The target is a DUF4440 domain-containing protein from Bacillales.

Target sequence: MAMNRRLVTDADFQEAMDRQSKVRVFQDDHIVDSGVVITRFTDSFIVTQAGVSDVTYHSRSSCEFFEMKKR

Starting nanobody, numbered sequentially along the chain: QVQLVESGGGLVQPGGSLRLSCAASGFDYEKFEVPLLGWFRQAPGQGLEAVAAINTFVGHPYYADSVKGRFTISRDNSKNTLYLQMNSLRAEDTAVYYCAATAEYRDDPSRRYWYWGQGTLVTVSS

This is the structural model for those sequences.
Amino acid sequence: MAMNRRLVTDADFQEAMDRQSKVRVFQDDHIVDSGVVITRFTDSFIVTQAGVSDVTYHSRSSCEFFEMKKR
Amino acid sequence: QVQLVESGGGLVQPGGSLRLSCAASGFDYEKFEVPLLGWFRQAPGQGLEAVAAINTFVGHPYYADSVKGRFTISRDNSKNTLYLQMNSLRAEDTAVYYCAATAEYRDDPSRRYWYWGQGTLVTVSS
């Protein structure tokens, strides 16, 4: 199974935003979001969007973020 | 204070086109971020459906599958005006269309609100 790249630093998140990468989000070892695009980050939050109005604010400190491979 | 005013609705034949406009005013951009600007619709007897939106941080448009390839959302760079170009209209596009915006406080992004226009009726009928 290929490991997806973990996003940790501001540079990681900025690159994912610039590339419109799909990401997977974990909290407490559970997937809480998948196939979403990061649209904003701060020191406290990573914000993802899955659809027209499906926007989710994830705690940066309590969640883990992995870049999914693009086709 | 904050106002969203839609215009451009009306009666159109199947296969026709309409362009909706939404003039936004009253946002204090020193106090608020406005992450999303978009269009929702509600057909008779149906729930509210998200149609299209622009994420203002990345400038990326999003579309419902039902309108992809037919509708185009756009924004005037220097104006607080949002557009929805609706082409190849179908009877199922008949609905009241609402302009909507999210706003959040810059100093506390967990305080988030939706603002809505009054709606504009689009009727697609032969």

All structures and binding outcomes described here are computed predictions, and none has been measured.

The first mutant, Asn55Phe/Tyr62Leu in CDR2, is predicted to bind more weakly than the starting nanobody. In that parent sequence, Asn55 hydrogen-bonds to target Thr39 and Gln49, while Tyr62 rests against target Gln49, Gly51 and Val52. The mutant cannot be placed reliably on the target. Phenylalanine cannot make asparagine's side-chain hydrogen bonds, a plausible cost, but either mutation could be responsible.

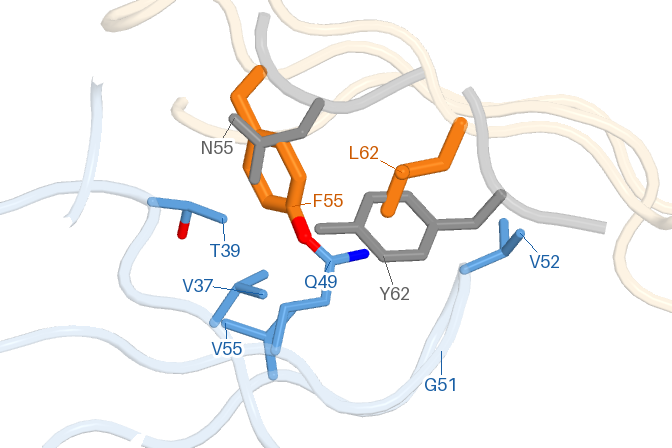
Asn55Phe/Tyr62Leu near target Thr39, Gln49, Gly51 and Val52, with old side chains in gray, new ones in orange and target residues in blue. Here and below, any dashes link polar atoms that lie close in one sampled model; only those that persist from model to model count as bonds in the text.

Leu36Val, in CDR1, is predicted to diminish binding. Leu36 makes a nonpolar contact with target Val55. Valine is also nonpolar but one carbon shorter, so it may fail to reach, though there is no dependable model of the complex to confirm this.

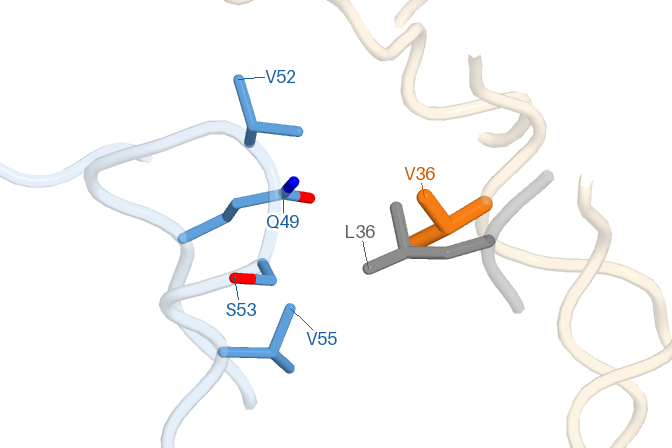
Leu36Val beside target Ser53 and Val55.

With Leu36Tyr/Tyr62Asn, the nanobody is predicted to bind more weakly. A large ring replaces the leucine next to target Val55, and a small amide replaces the ring against target Gln49, Gly51 and Val52. The new contacts are uncertain, so crowding at position 36 is only one possible cause.

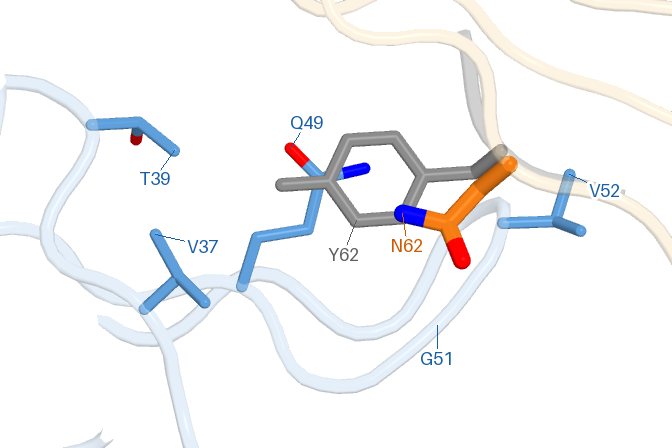
Tyr62Asn overlaid on the parent's pose, with target Gln49, Gly51 and Val52.

His60Arg/Arg112Gln, spanning CDR2 and CDR3, is predicted to diminish binding. His60 touches and hydrogen-bonds to target Gln20, and Arg112 lies against target Tyr57. A long, charged arginine may suit the Gln20 site poorly, but the mutant has no clear binding orientation and the two effects cannot be separated.

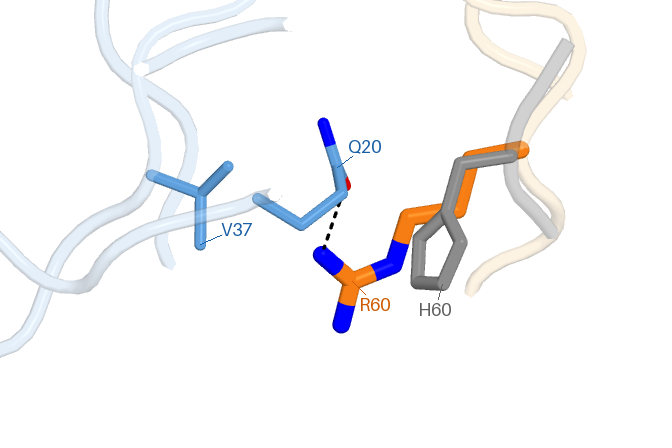
His60Arg with target Gln20 and Val37.

The Asn55Phe/Arg112Tyr mutant is predicted to bind more weakly. It gives up the amide that bonds to target Thr39 and Gln49, changes the side chain beside target Tyr57, and yields no trustworthy complex. Both mutants containing Asn55Phe fall behind, which casts suspicion on that mutation without isolating it.

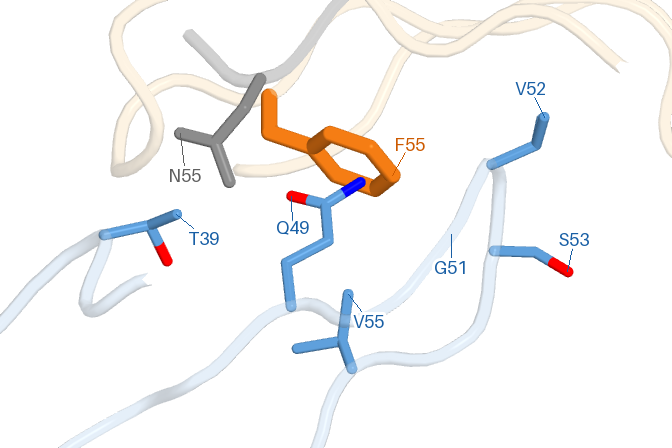
Asn55Phe superimposed on the parent's pose, near target Thr39 and Gln49.

Leu36Ile is predicted to diminish binding. Isoleucine matches leucine in size and hydrophobicity but, like valine, branches next to the backbone. Although its contacts are unresolved, the result suggests that shape matters beside target Val55.

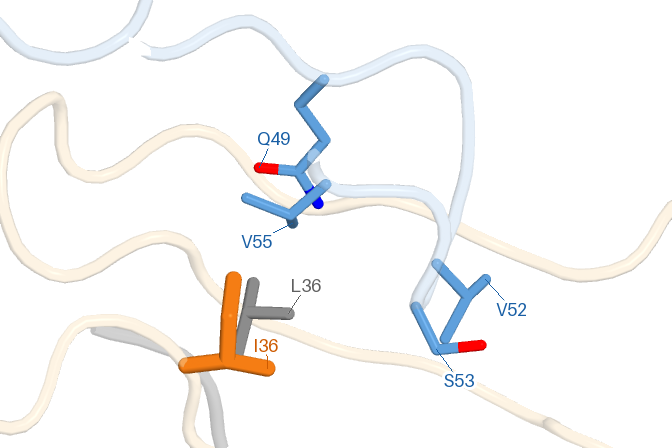
Leu36Ile among target Val52, Ser53 and Val55.

Leu36Trp/Arg112Lys gives a mutant that is predicted to bind more weakly. Lysine preserves the charge of the arginine near target Tyr57, whereas tryptophan adds considerable bulk where leucine meets target Val55. The bulk seems the likelier problem, but the mutant's placement is too uncertain to tell. The starting nanobody remains the parent sequence.

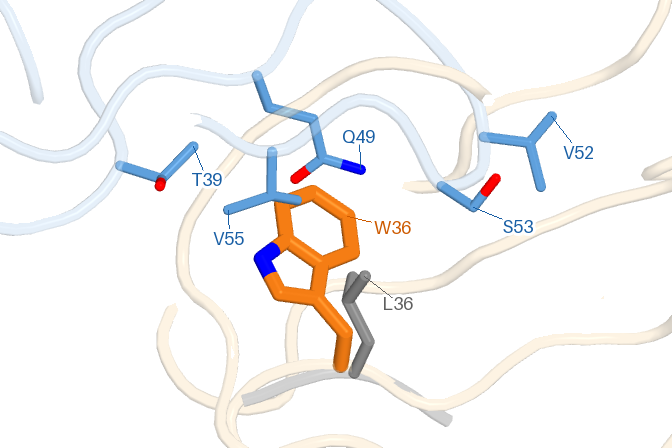
Leu36Trp laid onto the parent's pose, with target Gln49, Ser53 and Val55.

His60Ile/Thr102Leu is predicted to boost binding, and this mutant becomes the parent sequence. Ile60 stays against target Gln20 without histidine's hydrogen bond, so that bond appears dispensable. In CDR3, neither Thr102 nor Leu102 touches the target consistently at this stage, while the nanobody's Leu36 gains a contact with target Ser53. The more hydrophobic pair may seat the loops better, though neither mutation can be credited alone.

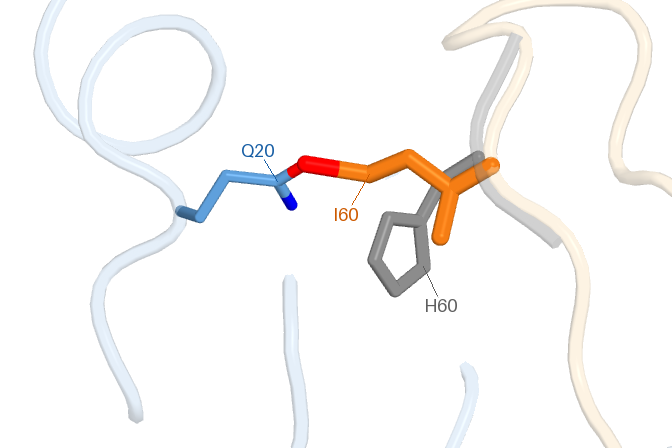
His60Ile next to target Gln20.

Leu36Asp is predicted to diminish binding sharply. Leu36 now lies against both Ser53 and Val55 of the target, and with aspartate no convincing complex emerges. Burying a carboxylate beside a valine means stripping away its water without offering a compensating charge, which may explain the size of the loss.

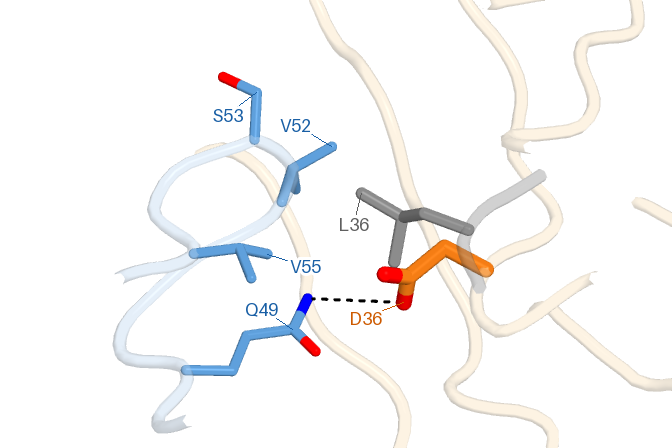
Leu36Asp with target Gln49, Ser53 and Val55.

The CDR3 mutant Glu104Met is predicted to bind more tightly and is carried forward. Glu104 forms a salt bridge with target Arg40 and a hydrogen bond with target Tyr57, whereas methionine simply leans on that tyrosine. However, Glu33 in CDR1 takes over both polar interactions. The nanobody's Pro35 also meets target Val55, while its Phe40 and Arg112 lose their packing with target Ser53 and Tyr57, respectively. The gain may come from adding nonpolar contact while another glutamate satisfies the target's charge.

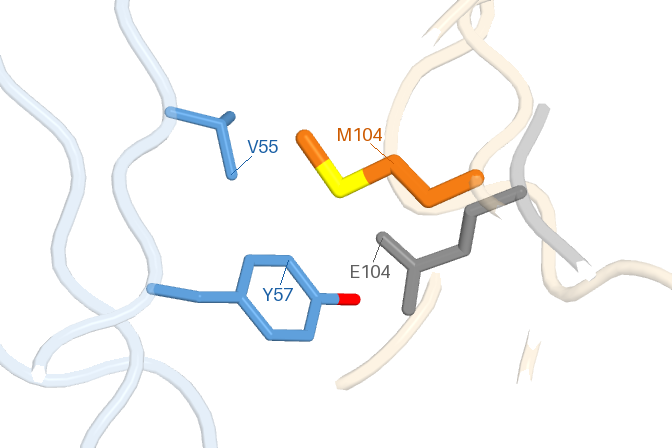
Glu104Met near target Val55 and Tyr57, with the earlier nanobody laid onto the mutant's pose.

Met104Thr/Pro109Tyr, both in CDR3, is predicted to boost binding, and the pair joins the parent sequence. Thr104 keeps methionine's contact with target Tyr57, and Tyr109, like proline, touches target Phe45 and Tyr57. The nanobody's Phe57 additionally reaches target Val47. A tyrosine ring plausibly suits the two aromatic neighbours, but its contribution is not separated from that of Thr104.

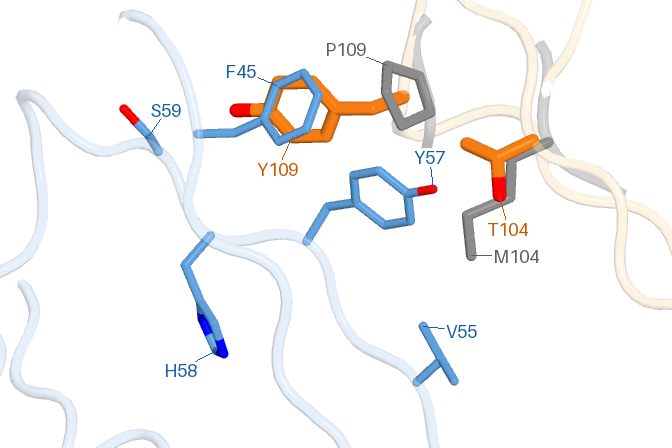
Met104Thr/Pro109Tyr with target Phe45, Val55 and Tyr57.

With Asn55Pro/Phe57Leu in CDR2, the nanobody is predicted to bind far more weakly. Proline cannot replace the hydrogen bonds to target Thr39 and Gln49, and it restricts the backbone. Leucine offers less surface than the ring that spans target Thr39, Arg40 and Val47. Either change could explain the loss, and the mutant's contacts cannot be assigned with confidence.

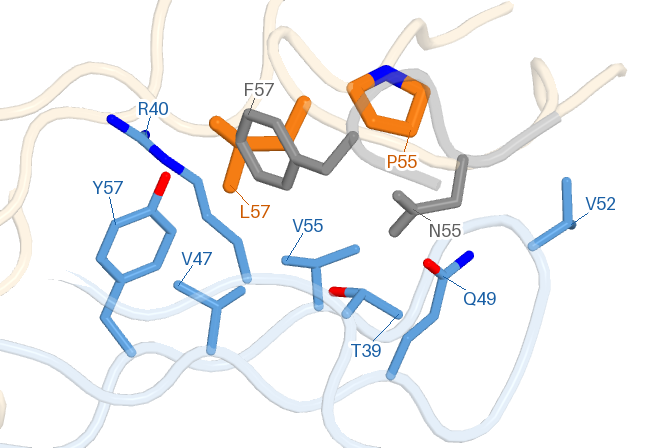
Asn55Pro/Phe57Leu near target Thr39, Arg40, Val47 and Gln49.

Asn55Ser alone is predicted to diminish binding greatly. Serine is polar but shorter, and it only grazes target Thr39 and Gln49, the partners of asparagine. Nearby, the nanobody's Val58 loses contact with target Met17, and its Tyr62 loses a hydrogen bond to target Gln20. The reach and bonding pattern of the amide appear to hold this part of CDR2 in place.

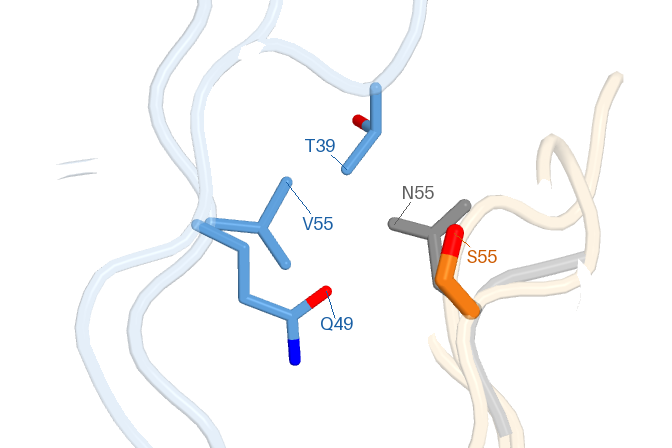
Asn55Ser with target Thr39, Gln49 and Val55.

The Tyr62Gln/Thr104Val mutant is predicted to bind more tightly and becomes the parent sequence. Tyr62 hydrogen-bonds to target Gln20 and rests on target Gln49, whereas Gln62 merely brushes target Gln49, Gly51 and Val52. Val104 retains threonine's contact with target Tyr57. These contacts do not explain the gain, although exchanging a hydroxyl for a methyl group beside an aromatic ring could help.

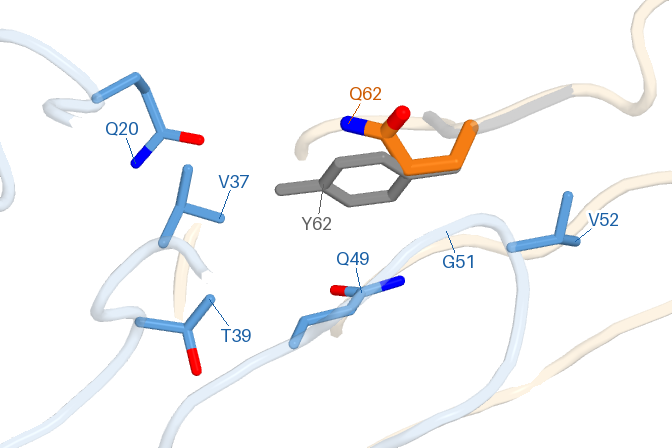
Tyr62Gln among target Gln20, Gln49, Gly51 and Val52.

Asn55Asp/Ile60Thr is predicted to diminish binding severely. Asp55 still touches target Thr39 but no longer hydrogen-bonds to it or to target Gln49, while Thr60 keeps the contact with target Gln20. The nanobody's Trp114 gains a contact with target Ser53, and its Val58 loses target Met17. Aspartate has asparagine's shape but carries a charge and lacks its hydrogen-bond donor. That is the likelier cause, though Thr60 may contribute.

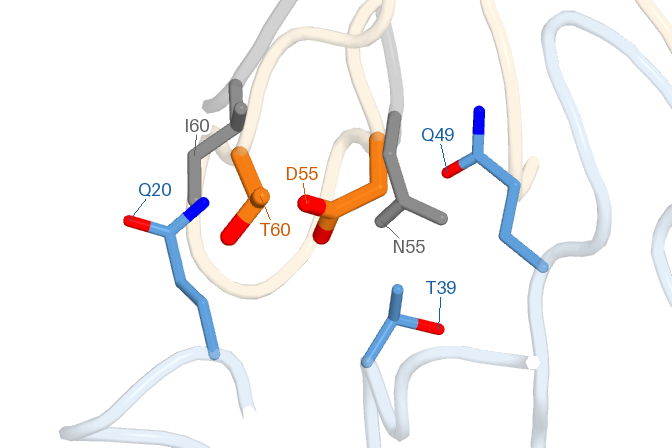
Asn55Asp/Ile60Thr beside target Gln20, Thr39 and Gln49.

Arg112Gln by itself is predicted to leave binding about the same, and the parent sequence keeps arginine. Arg112 now hydrogen-bonds to the backbone of target Val55, whereas glutamine makes only a glancing contact with target Tyr57. That bond seems to add little. This also hints that His60Arg drove the loss in His60Arg/Arg112Gln, although the parent sequence has since changed.

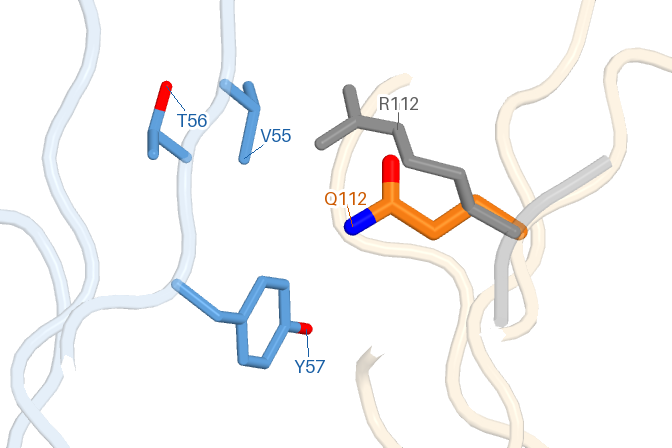
Arg112Gln with target Val55, Thr56 and Tyr57.

The CDR1 mutant Glu33Ile is predicted to bind more weakly. Glu33 forms the salt bridge with target Arg40 and both touches and hydrogen-bonds to target Tyr57, while isoleucine scarcely reaches the tyrosine. A potentially repulsive approach of the nanobody's Arg106 to target Arg40 also disappears, but apparently this does not make up for losing the carboxylate.

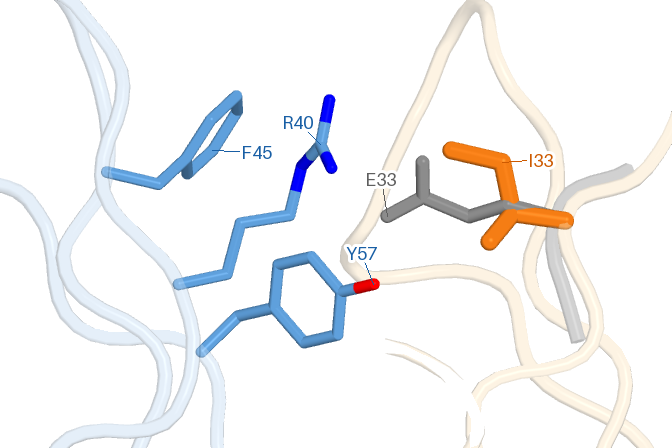
Glu33Ile near target Arg40, Phe45 and Tyr57.

Leu36Thr/Arg112Met is predicted to diminish binding by a wide margin. Thr36 hardly meets target Ser53 and Val55, where leucine sits in steady contact. Met112 trades the hydrogen bond to the target backbone for contact with target Tyr57. The nanobody's Gln62 gains target Val52, but its Phe40 and Val58 lose target Ser53 and Met17, respectively. Since position 112 tolerates glutamine, the shorter, more polar residue at 36 is the more probable cause.

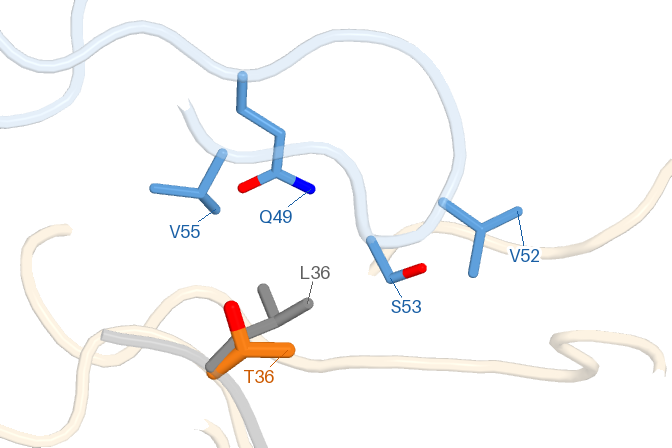
Leu36Thr alongside target Val52, Ser53 and Val55.

The best design overall carries His60Ile/Tyr62Gln/Thr102Leu/Glu104Val/Pro109Tyr. It is predicted to bind far more tightly than the starting nanobody, and its interface is modelled with confidence.

Final sequence: QVQLVESGGGLVQPGGSLRLSCAASGFDYEKFEVPLLGWFRQAPGQGLEAVAAINTFVGIPQYADSVKGRFTISRDNSKNTLYLQMNSLRAEDTAVYYCAALAVYRDDYSRRYWYWGQGTLVTVSS

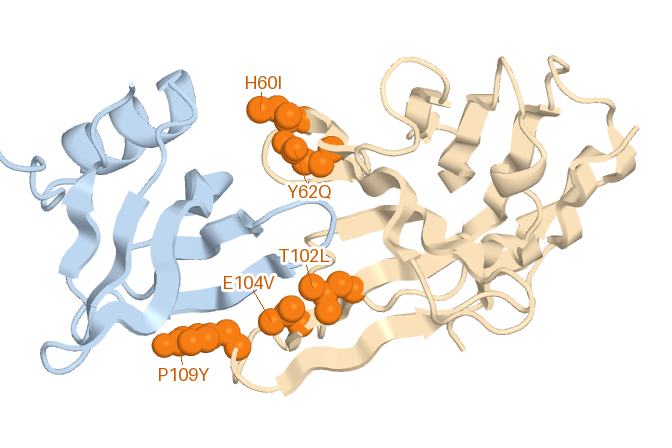
The whole final complex, with the target in pale blue, the nanobody in pale orange and side chains that differ from the start as orange spheres.

Against this target, the predictions favor a few precisely matched side chains. Nanobody position 55 calls for asparagine, whose neutral amide bonds to Thr39 and Gln49 on the target's strands. Position 36 calls for leucine against target Ser53 and Val55. Target Arg40 is well served by an acidic partner, which the nanobody's Glu33 supplies while also bonding to target Tyr57.

Around these anchors, the predictions favor mostly nonpolar and aromatic packing. The nanobody's Pro35, Phe57, Val104 and Tyr109 surround target Tyr57, with Tyr109 also reaching target Phe45. Its Val58 covers target Met17 and Thr39, Ile60 meets target Gln20, and Leu102 touches target Val55 in the final model. Positions 62 and 112 appear less demanding, since each can accommodate glutamine with little target contact.

The predictions argue against replacing Asn55, even with another small polar residue, and against making Leu36 shorter, differently branched, charged or, probably, bulkier. They also disfavor removing the acid at position 33 once it pairs with target Arg40, or keeping one at position 104, where an uncharged side chain against target Tyr57 fares better.